# Shaping a minibinder against a Lewinellaceae four-helix bundle protein

A phenylalanine stands out in this target, its large aromatic ring following a short run of alanine, serine, proline and glycine. The target is a four-helix bundle protein from Lewinellaceae, possibly one domain of a longer chain, and the binder is a helical miniprotein of 64 residues.

Target sequence: MTADQLEARLIMFGVNCTLLTRRLPIEQYYDAKNAAHQLVRSASSPGFHYGETRAAESSRDFLHKLKLGLKELRESRNTLRYIYYLKYLPEEDVLALIRESTELIAIFTSSAKKVQMKMAS

Starting binder: NKEEITEKLKEQARNALRRFKEDGEDKKSAAQQILQAIVELKENGSSEDDIEFAIKIYAEVMRS

This is the structural model for those sequences.
Amino acid sequence: MTADQLEARLIMFGVNCTLLTRRLPIEQYYDAKNAAHQLVRSASSPGFHYGETRAAESSRDFLHKLKLGLKELRESRNTLRYIYYLKYLPEEDVLALIRESTELIAIFTSSAKKVQMKMAS
Amino acid sequence: NKEEITEKLKEQARNALRRFKEDGEDKKSAAQQILQAIVELKENGSSEDDIEFAIKIYAEVMRS
């Protein structure tokens, strides 16, 4: 998977999470409104910043920016899990995004480990 | 109609890129406008090719 492909995948993750939150009953329930706000912010952030991560000036800078994205991906997955248990939305639609976030977390975790190992040698 | 909305949204993304590159529009402002267009293209049921068009514009701004 190329860096361009990963960037597009991160952008679409943010878009798909945003569309999911538009189906929450945010006018009726405060918990739905809070979850929507949290997810839109966290899920859009990795795609928004990945260009700067790709353009990092050093391995240390790359690792730092990658870890910031990883934090946002993990936050997104936690918020998606919360949304799953609120039961406002079809189970399979939310699980699809939880699965996608898990894959993106694995990609970022693997990249971070490789960079850390190189820096330690 | 669906096709008319699609073309308006694609033009919105192109105009945001143009303003960013030519008129000094702030990067975050341009990116937000393009991201909104992508979300609306997908909600409208626009084709994957039309959505990808807008994604490439968004990525170009973010890599600048």
């Amino acid at each position: 998977m190329t860096a361009d492909q990963l960037e597009a995948r991160l952008i679409m993750f943010g878009v798909n999470c945003t569309l999911l939150t538009r189906r929450l009953p945010i006018e009726q329930y405060y918990d739905a409104k809070n979850a929507a706000h949290q997810l839109v912010r966290s899920a859009s952030s990795p795609g928004f910043h990945y260009g700067e991560t790709r353009a990092a000036e050093s391995s240390r800078d790359f690792l730092h920016k990658l870890k910031l994205g990883l934090k946002e991906l993990r936050e997104s997955r936690n918020t998606l899990r919360y949304i799953y248990y609120l039961k406002y939305l079809p189970e399979e639609d939310v699980l699809a995004l939880i699965r996608e976030s898990t894959e993106l977390i694995a990609i970022f975790t693997s990249s971070a480990k490789k960079v850390q190992m190189k820096m330690a040698s | 109609n669906k096709e008319e909305i699609t073309e308006k949204l694609k033009e919105q993304a192109r105009n945001a890129l143009r303003r960013f590159k030519e008129d000094g529009e702030d990067k975050k402002s341009a990116a937000q406008q393009i991201l909104q267009a992508i979300v609306e293209l997908k909600e409208n049921g626009s084709s994957e090719d039309d959505i990808e068009f807008a994604i490439k514009i968004y990525a170009e701004v973010m890599r600048s």

Every structure here is computed, as is every verdict on whether a change helps, harms or preserves binding; nothing is measured. Changes are always to the binder, and each design is built on and compared with the template, the best design so far. The first template is the starting binder, which has no reliable position on the target.

## V39A

V39, in binder helix 2, has no assignable partner and is shortened to alanine. The interaction is predicted to lose strength against the template. The binder remains unplaced, so contacts cannot explain the loss.

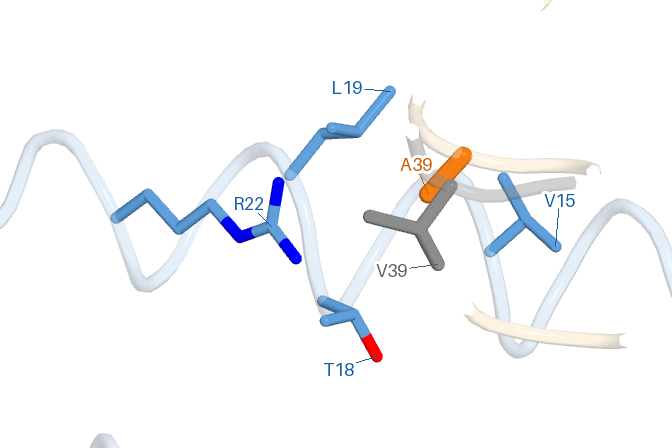
V39A near target V15, T18, L19 and R22, with the old side chain gray, the new one orange and target residues blue. Here and below, any dashes link polar atoms that lie close in one sampled model; the text counts only contacts that most of the models share.

## R63G

R63, near the end of binder helix 3 and without defined contacts, loses its side chain. One would expect this design to bind about as tightly as the template. It is still unplaced, which leaves the role of the arginine untested.

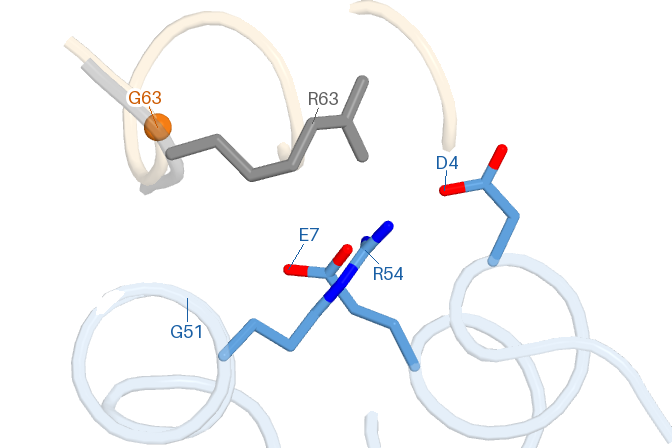
R63G near target D4, E7, G51 and R54.

## I55W

I55 in helix 3, also without a known partner, becomes a bulky tryptophan. This binder is a weaker predicted hit than the template. No dependable complex emerges to show why.

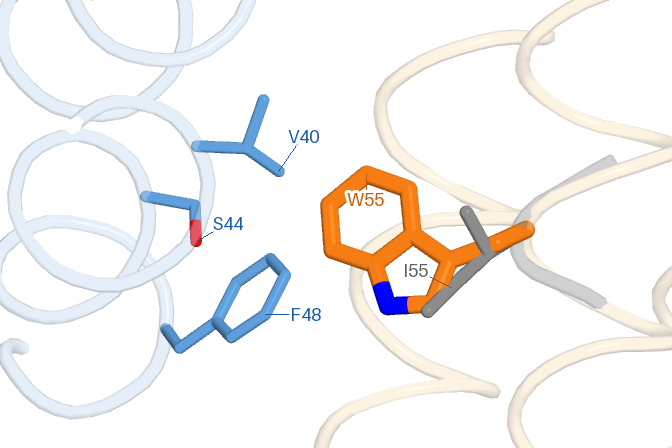
An overlay of I55W with target V40, S44 and F48.

## R63K

The unpartnered R63 becomes lysine, keeping its positive charge. Predicted binding after the change is about the same. The lysine grazes target D4 and R54, apparently too lightly to matter, and the change is not kept.

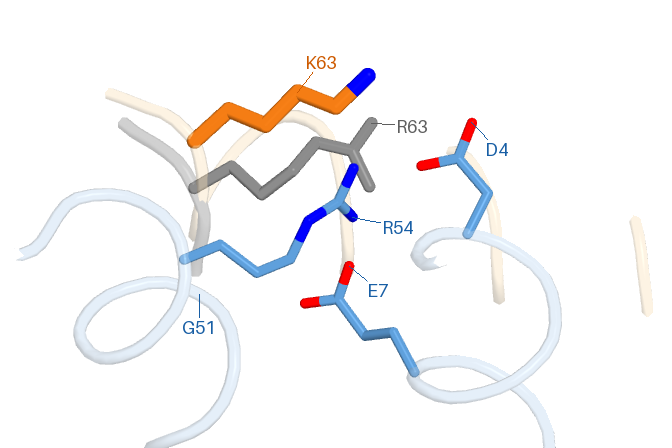
R63K near target D4, E7, G51 and R54.

## L35N and E43D

In helix 2, L35 turns polar and E43 is shortened; neither has established contacts. The modelled interaction loses strength against the template. The binder still finds no settled position, and the loss cannot be assigned to either change.

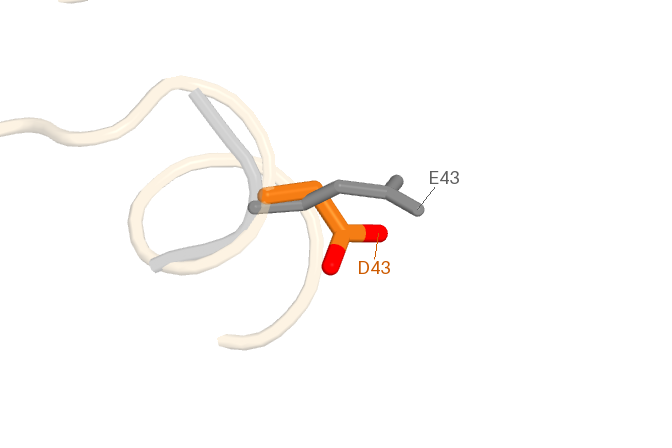
An overlay of E43D, with no target residue close enough to draw.

## R14L and M62A

R14 in helix 1 becomes leucine and M62 in helix 3 becomes alanine, again with no earlier contacts to go on. One would expect this design to bind far more tightly, and it becomes the template.

The binder now has a defined position, with A62 resting against target F48, while L14 makes no consistent target contact. A small residue at 62 may leave room for the ring, and leucine may stabilize the binder's own fold, but neither change is tested alone.

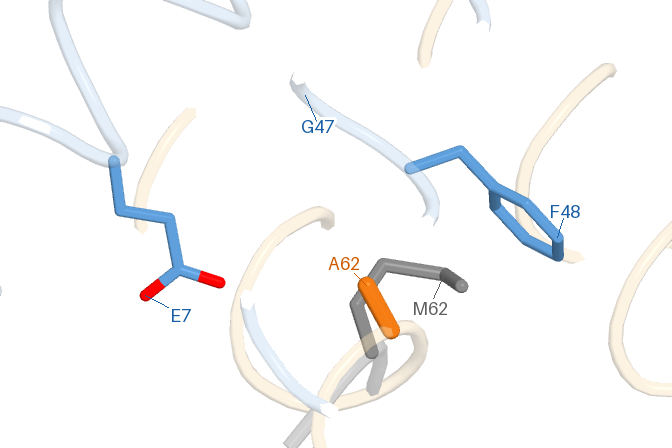
M62A near target E7, G47 and F48.

## E43K

Binder E43, in helix 2, lies against target L19 and forms a salt bridge with target R22. Lysine reverses its charge. The result is a far weaker predicted hit, and the binder no longer docks convincingly. Replacing attraction to R22 with repulsion is the likely cause.

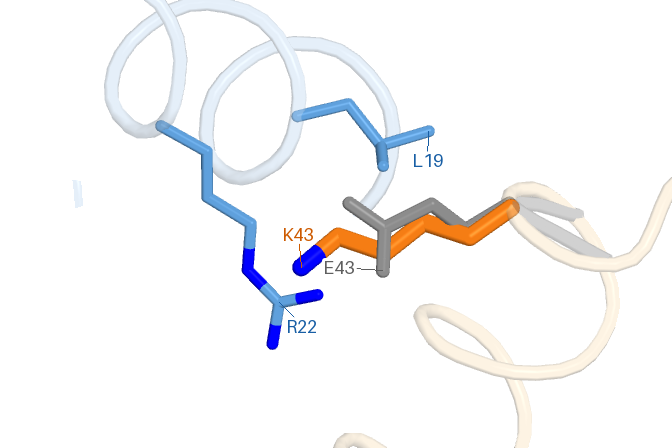
An overlay of E43K with target L19 and R22.

## Y58V and R63Y

Both changes are in helix 3. Binder Y58 presses against target I11 and F48, while binder R63 forms salt bridges with target D4 and E7, close to the like charge of target R54. Predicted binding after the pair is far weaker, with no reliable placement. Aromatic packing and charge pairing are removed together, so either could be responsible.

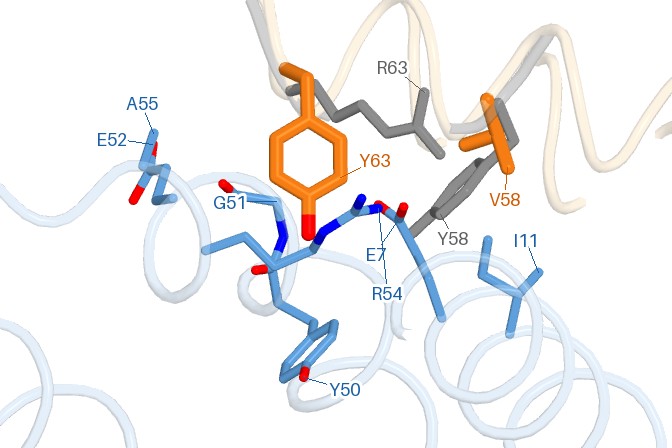
An overlay of Y58V and R63Y with target residues including E7, I11, G51 and R54.

## Y58S

Here Y58 alone changes, trading the ring that meets target I11 and F48 for a small hydroxyl side chain. The computed interaction loses a great deal of strength.

Serine only brushes I11 and no longer reaches F48. Binder K42 gains a hydrogen bond to target N16, and binder Q36 loses its bond to target R22. The tyrosine probably fills a hydrophobic space that serine leaves empty.

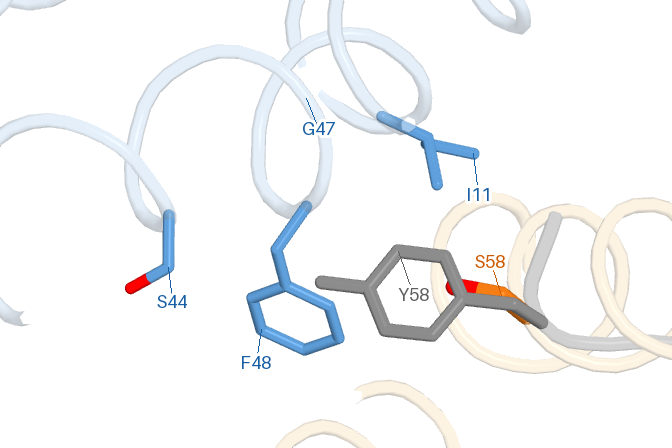
Y58S near target I11, S44, G47 and F48.

## Q36K

Binder Q36, the helix 2 residue hydrogen-bonded to target R22, becomes lysine. One would expect much weaker binding than with the template. The docking becomes uncertain, plausibly because lysine cannot accept the arginine's hydrogen bond and brings a like charge beside it. This echoes E43K.

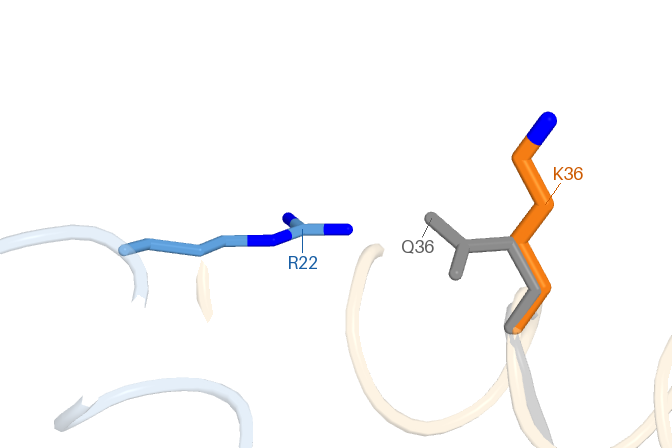
An overlay of Q36K with target R22.

## K28R

Binder K28, early in helix 2, makes only glancing contact with target F48 and is replaced by arginine. This is a far stronger predicted hit and becomes the template.

R28 lies against F48 and hydrogen-bonds to target S45. Since the charge is unchanged, the gain may come from the flat guanidinium group, which suits both aromatic rings and hydroxyls. Elsewhere, binder K42 meets target V15 and binder Y58 bonds to the F48 backbone, while binder Q36 lets go of target R22.

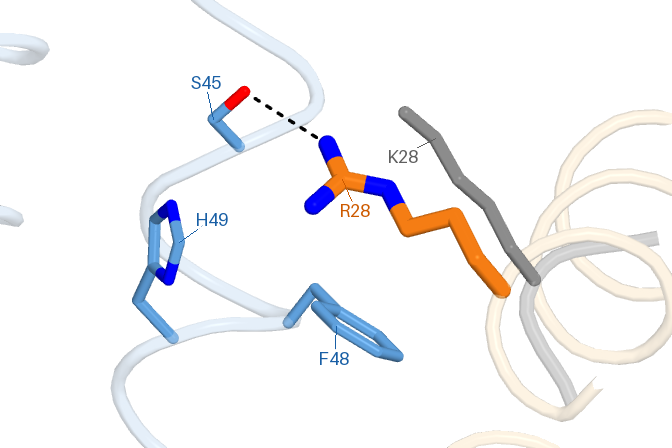
K28R near target S45, F48 and H49.

## I38L

Binder I38, in helix 2, sits against target V15 and becomes its isomer, leucine. Predicted binding is far weaker, and the binder loses its defined position. With size and hydrophobicity preserved, the branching of the side chain seems to matter, either against V15 or within the binder.

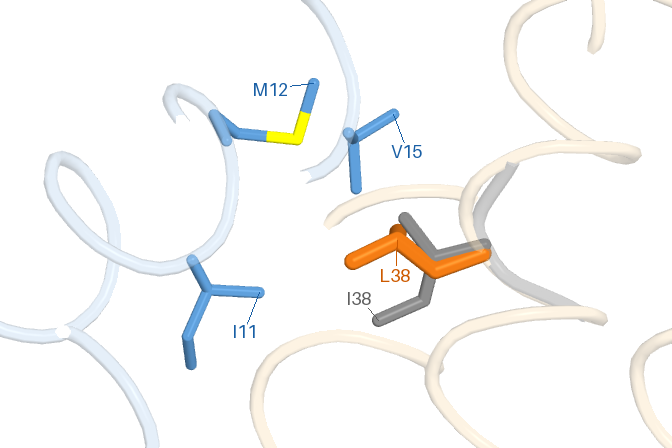
An overlay of I38L with target I11, M12 and V15.

## I38Y

The same isoleucine beside target V15 becomes tyrosine. The modelled interaction loses much of its strength, again without a trustworthy complex. Taken with leucine, this suggests a closely fitted space that takes neither a reshaped chain nor a large ring.

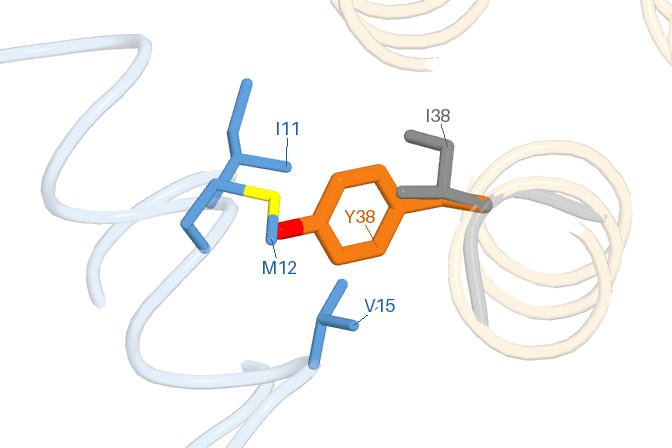
An overlay of I38Y with target I11, M12 and V15.

## E40R and R63M

Binder E40, in helix 2, forms a salt bridge with target R22. Binder R63 pairs with target D4 and E7 and lies against E7, G51 and R54. With the first reversed in charge and the second made neutral, one would expect far weaker binding.

R40 scarcely reaches R22, and M63 retains only G51. Binder Q36 regains R22, but the K42 contact with V15 and the Y58 backbone bond disappear. The lost salt bridges are a likely cause, though the two changes cannot be separated.

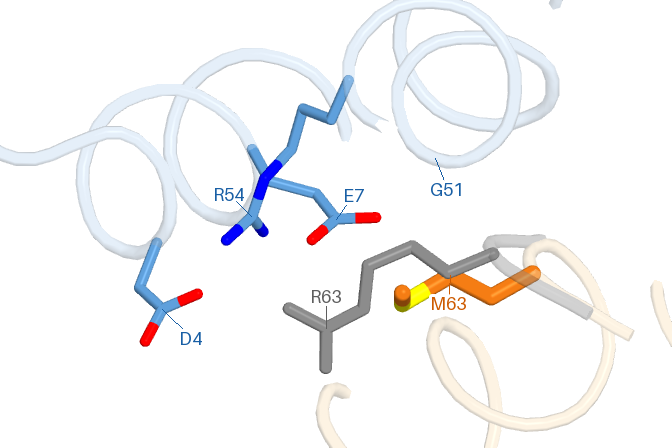
R63M near target D4, E7, G51 and R54.

## R19K and D49S

Binder R19 in helix 1 and D49 in helix 3 have no lasting contact with the target. With lysine and serine in their places, the design is a comparable predicted hit. The new residues do not engage the target either, which probably explains the tolerance, and the template stays.

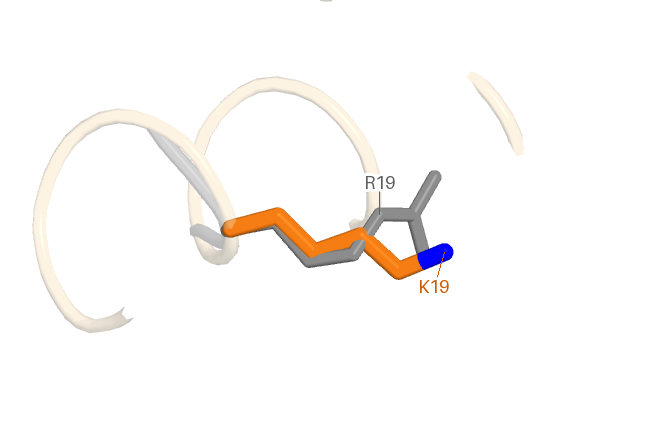
R19K, with no target residue close enough to draw.

## L35F

Binder L35, in helix 2, touches target S44 and is enlarged to phenylalanine. Predicted binding after the change is stronger, and this design becomes the template.

The ring keeps S44 and extends to target G14, V15 and T18. Glycine has no side chain, so G14 probably leaves a hollow that a flat ring covers better than leucine. Binder Q36 recovers its bond to target R22. The gain comes despite the loss of the E40 salt bridge, the K42 contact with V15 and the Y58 backbone bond, so these appear dispensable here.

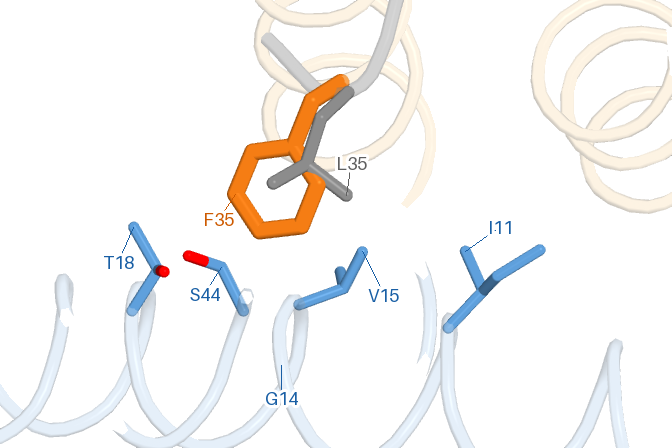
L35F near target I11, G14, V15, T18 and S44.

## F35W

Binder F35, spanning target G14, V15, T18 and S44, grows to tryptophan. The computed interaction loses a great deal of strength.

W35 keeps G14, V15 and S44 but misses T18. Binder K27, Q36 and V39 also lose their contacts with target F48, R22 and T18, respectively. Losses spread along helix 2 suggest that the larger ring overfills the hollow and shifts the helix.

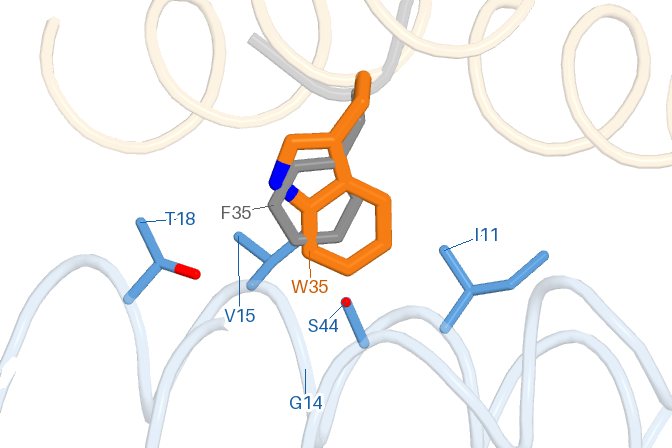
F35W near target I11, G14, V15, T18 and S44.

## I55N

Binder I55, in helix 3, rests on target A8, I11 and M12 and becomes a polar asparagine. One would expect it to bind about as tightly as the template, which is retained.

N55 keeps A8 and I11 and adds a hydrogen bond to the A8 backbone. Binder I38 now reaches target M12, and binder A59 meets target E7. These additions may offset the lost hydrophobic surface. Given the earlier tryptophan result, size may matter more here than polarity.

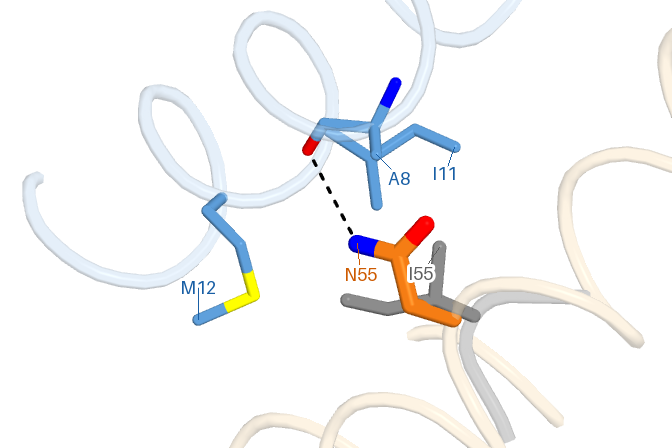
I55N near target A8, I11 and M12.

## E40D and Y58D

Binder E40, now only skimming target R22, and binder Y58, against target I11 and F48, both become aspartate. This design is a far weaker predicted hit.

D40 forms a salt bridge with R22, and binder K42 regains target V15. However, D58 touches only I11, and binder K27 and A62 also part from F48. The changes are not isolated, but the result with Y58S makes the missing tyrosine ring the likelier cause.

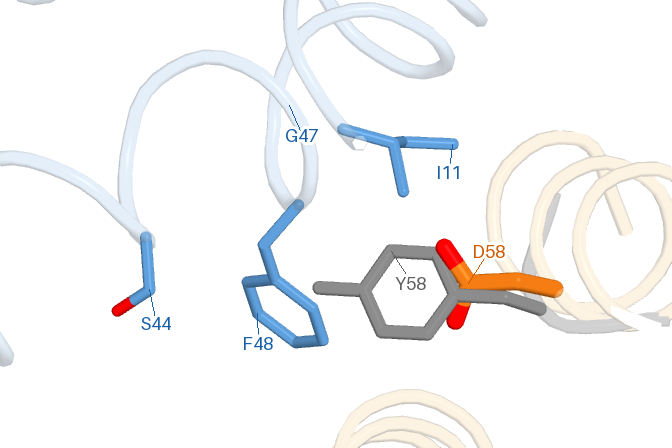
Y58D near target I11, S44, G47 and F48.

## The resulting design

The best design carries R14L, K28R, L35F and M62A. It is predicted to bind far more strongly than the starting binder, through a confidently modelled interface on helices 2 and 3.

Final binder: NKEEITEKLKEQALNALRRFKEDGEDKRSAAQQIFQAIVELKENGSSEDDIEFAIKIYAEVARS

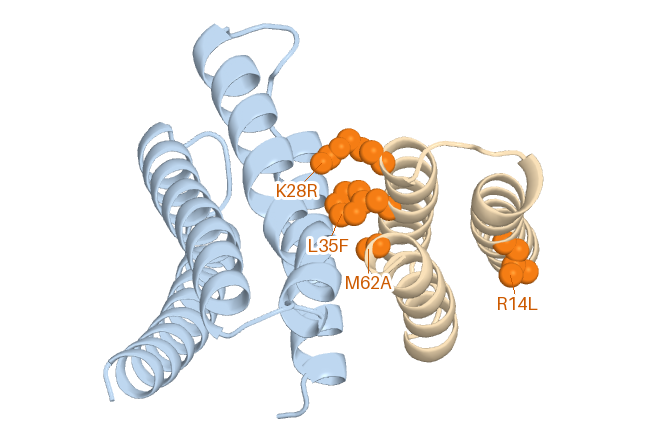
The whole final complex, with the target pale blue, the binder pale orange and the side chains that differ from the start as orange spheres.

## What this target wants

The predictions favor a binder that surrounds target F48, here with K27, R28, A31, Y58 and A62; K27 also pairs with target E52. Arginine is preferred to lysine at 28. Position 58 appears to need a large ring reaching both I11 and F48, as every design with a smaller residue there fares far worse. Alanine suits 62, although its benefit is never separated from that of R14L.

Across target G14, V15, T18 and L19, the predictions favor closely fitted hydrophobic side chains: phenylalanine at binder 35, isoleucine at 38 and valine at 39, with K42 and E43 lying against L19. Tryptophan at 35 and leucine or tyrosine at 38 are best avoided. Binder 55, over target A8 and I11, accepts isoleucine or asparagine.

Around this core, the predictions favor complementary polar groups. Target R22 is served by binder Q36 and E43, and lysine at either position is strongly disfavored. Binder R63 pairs with target D4 and E7 and is worth keeping, though the evidence from docked templates comes only from paired changes.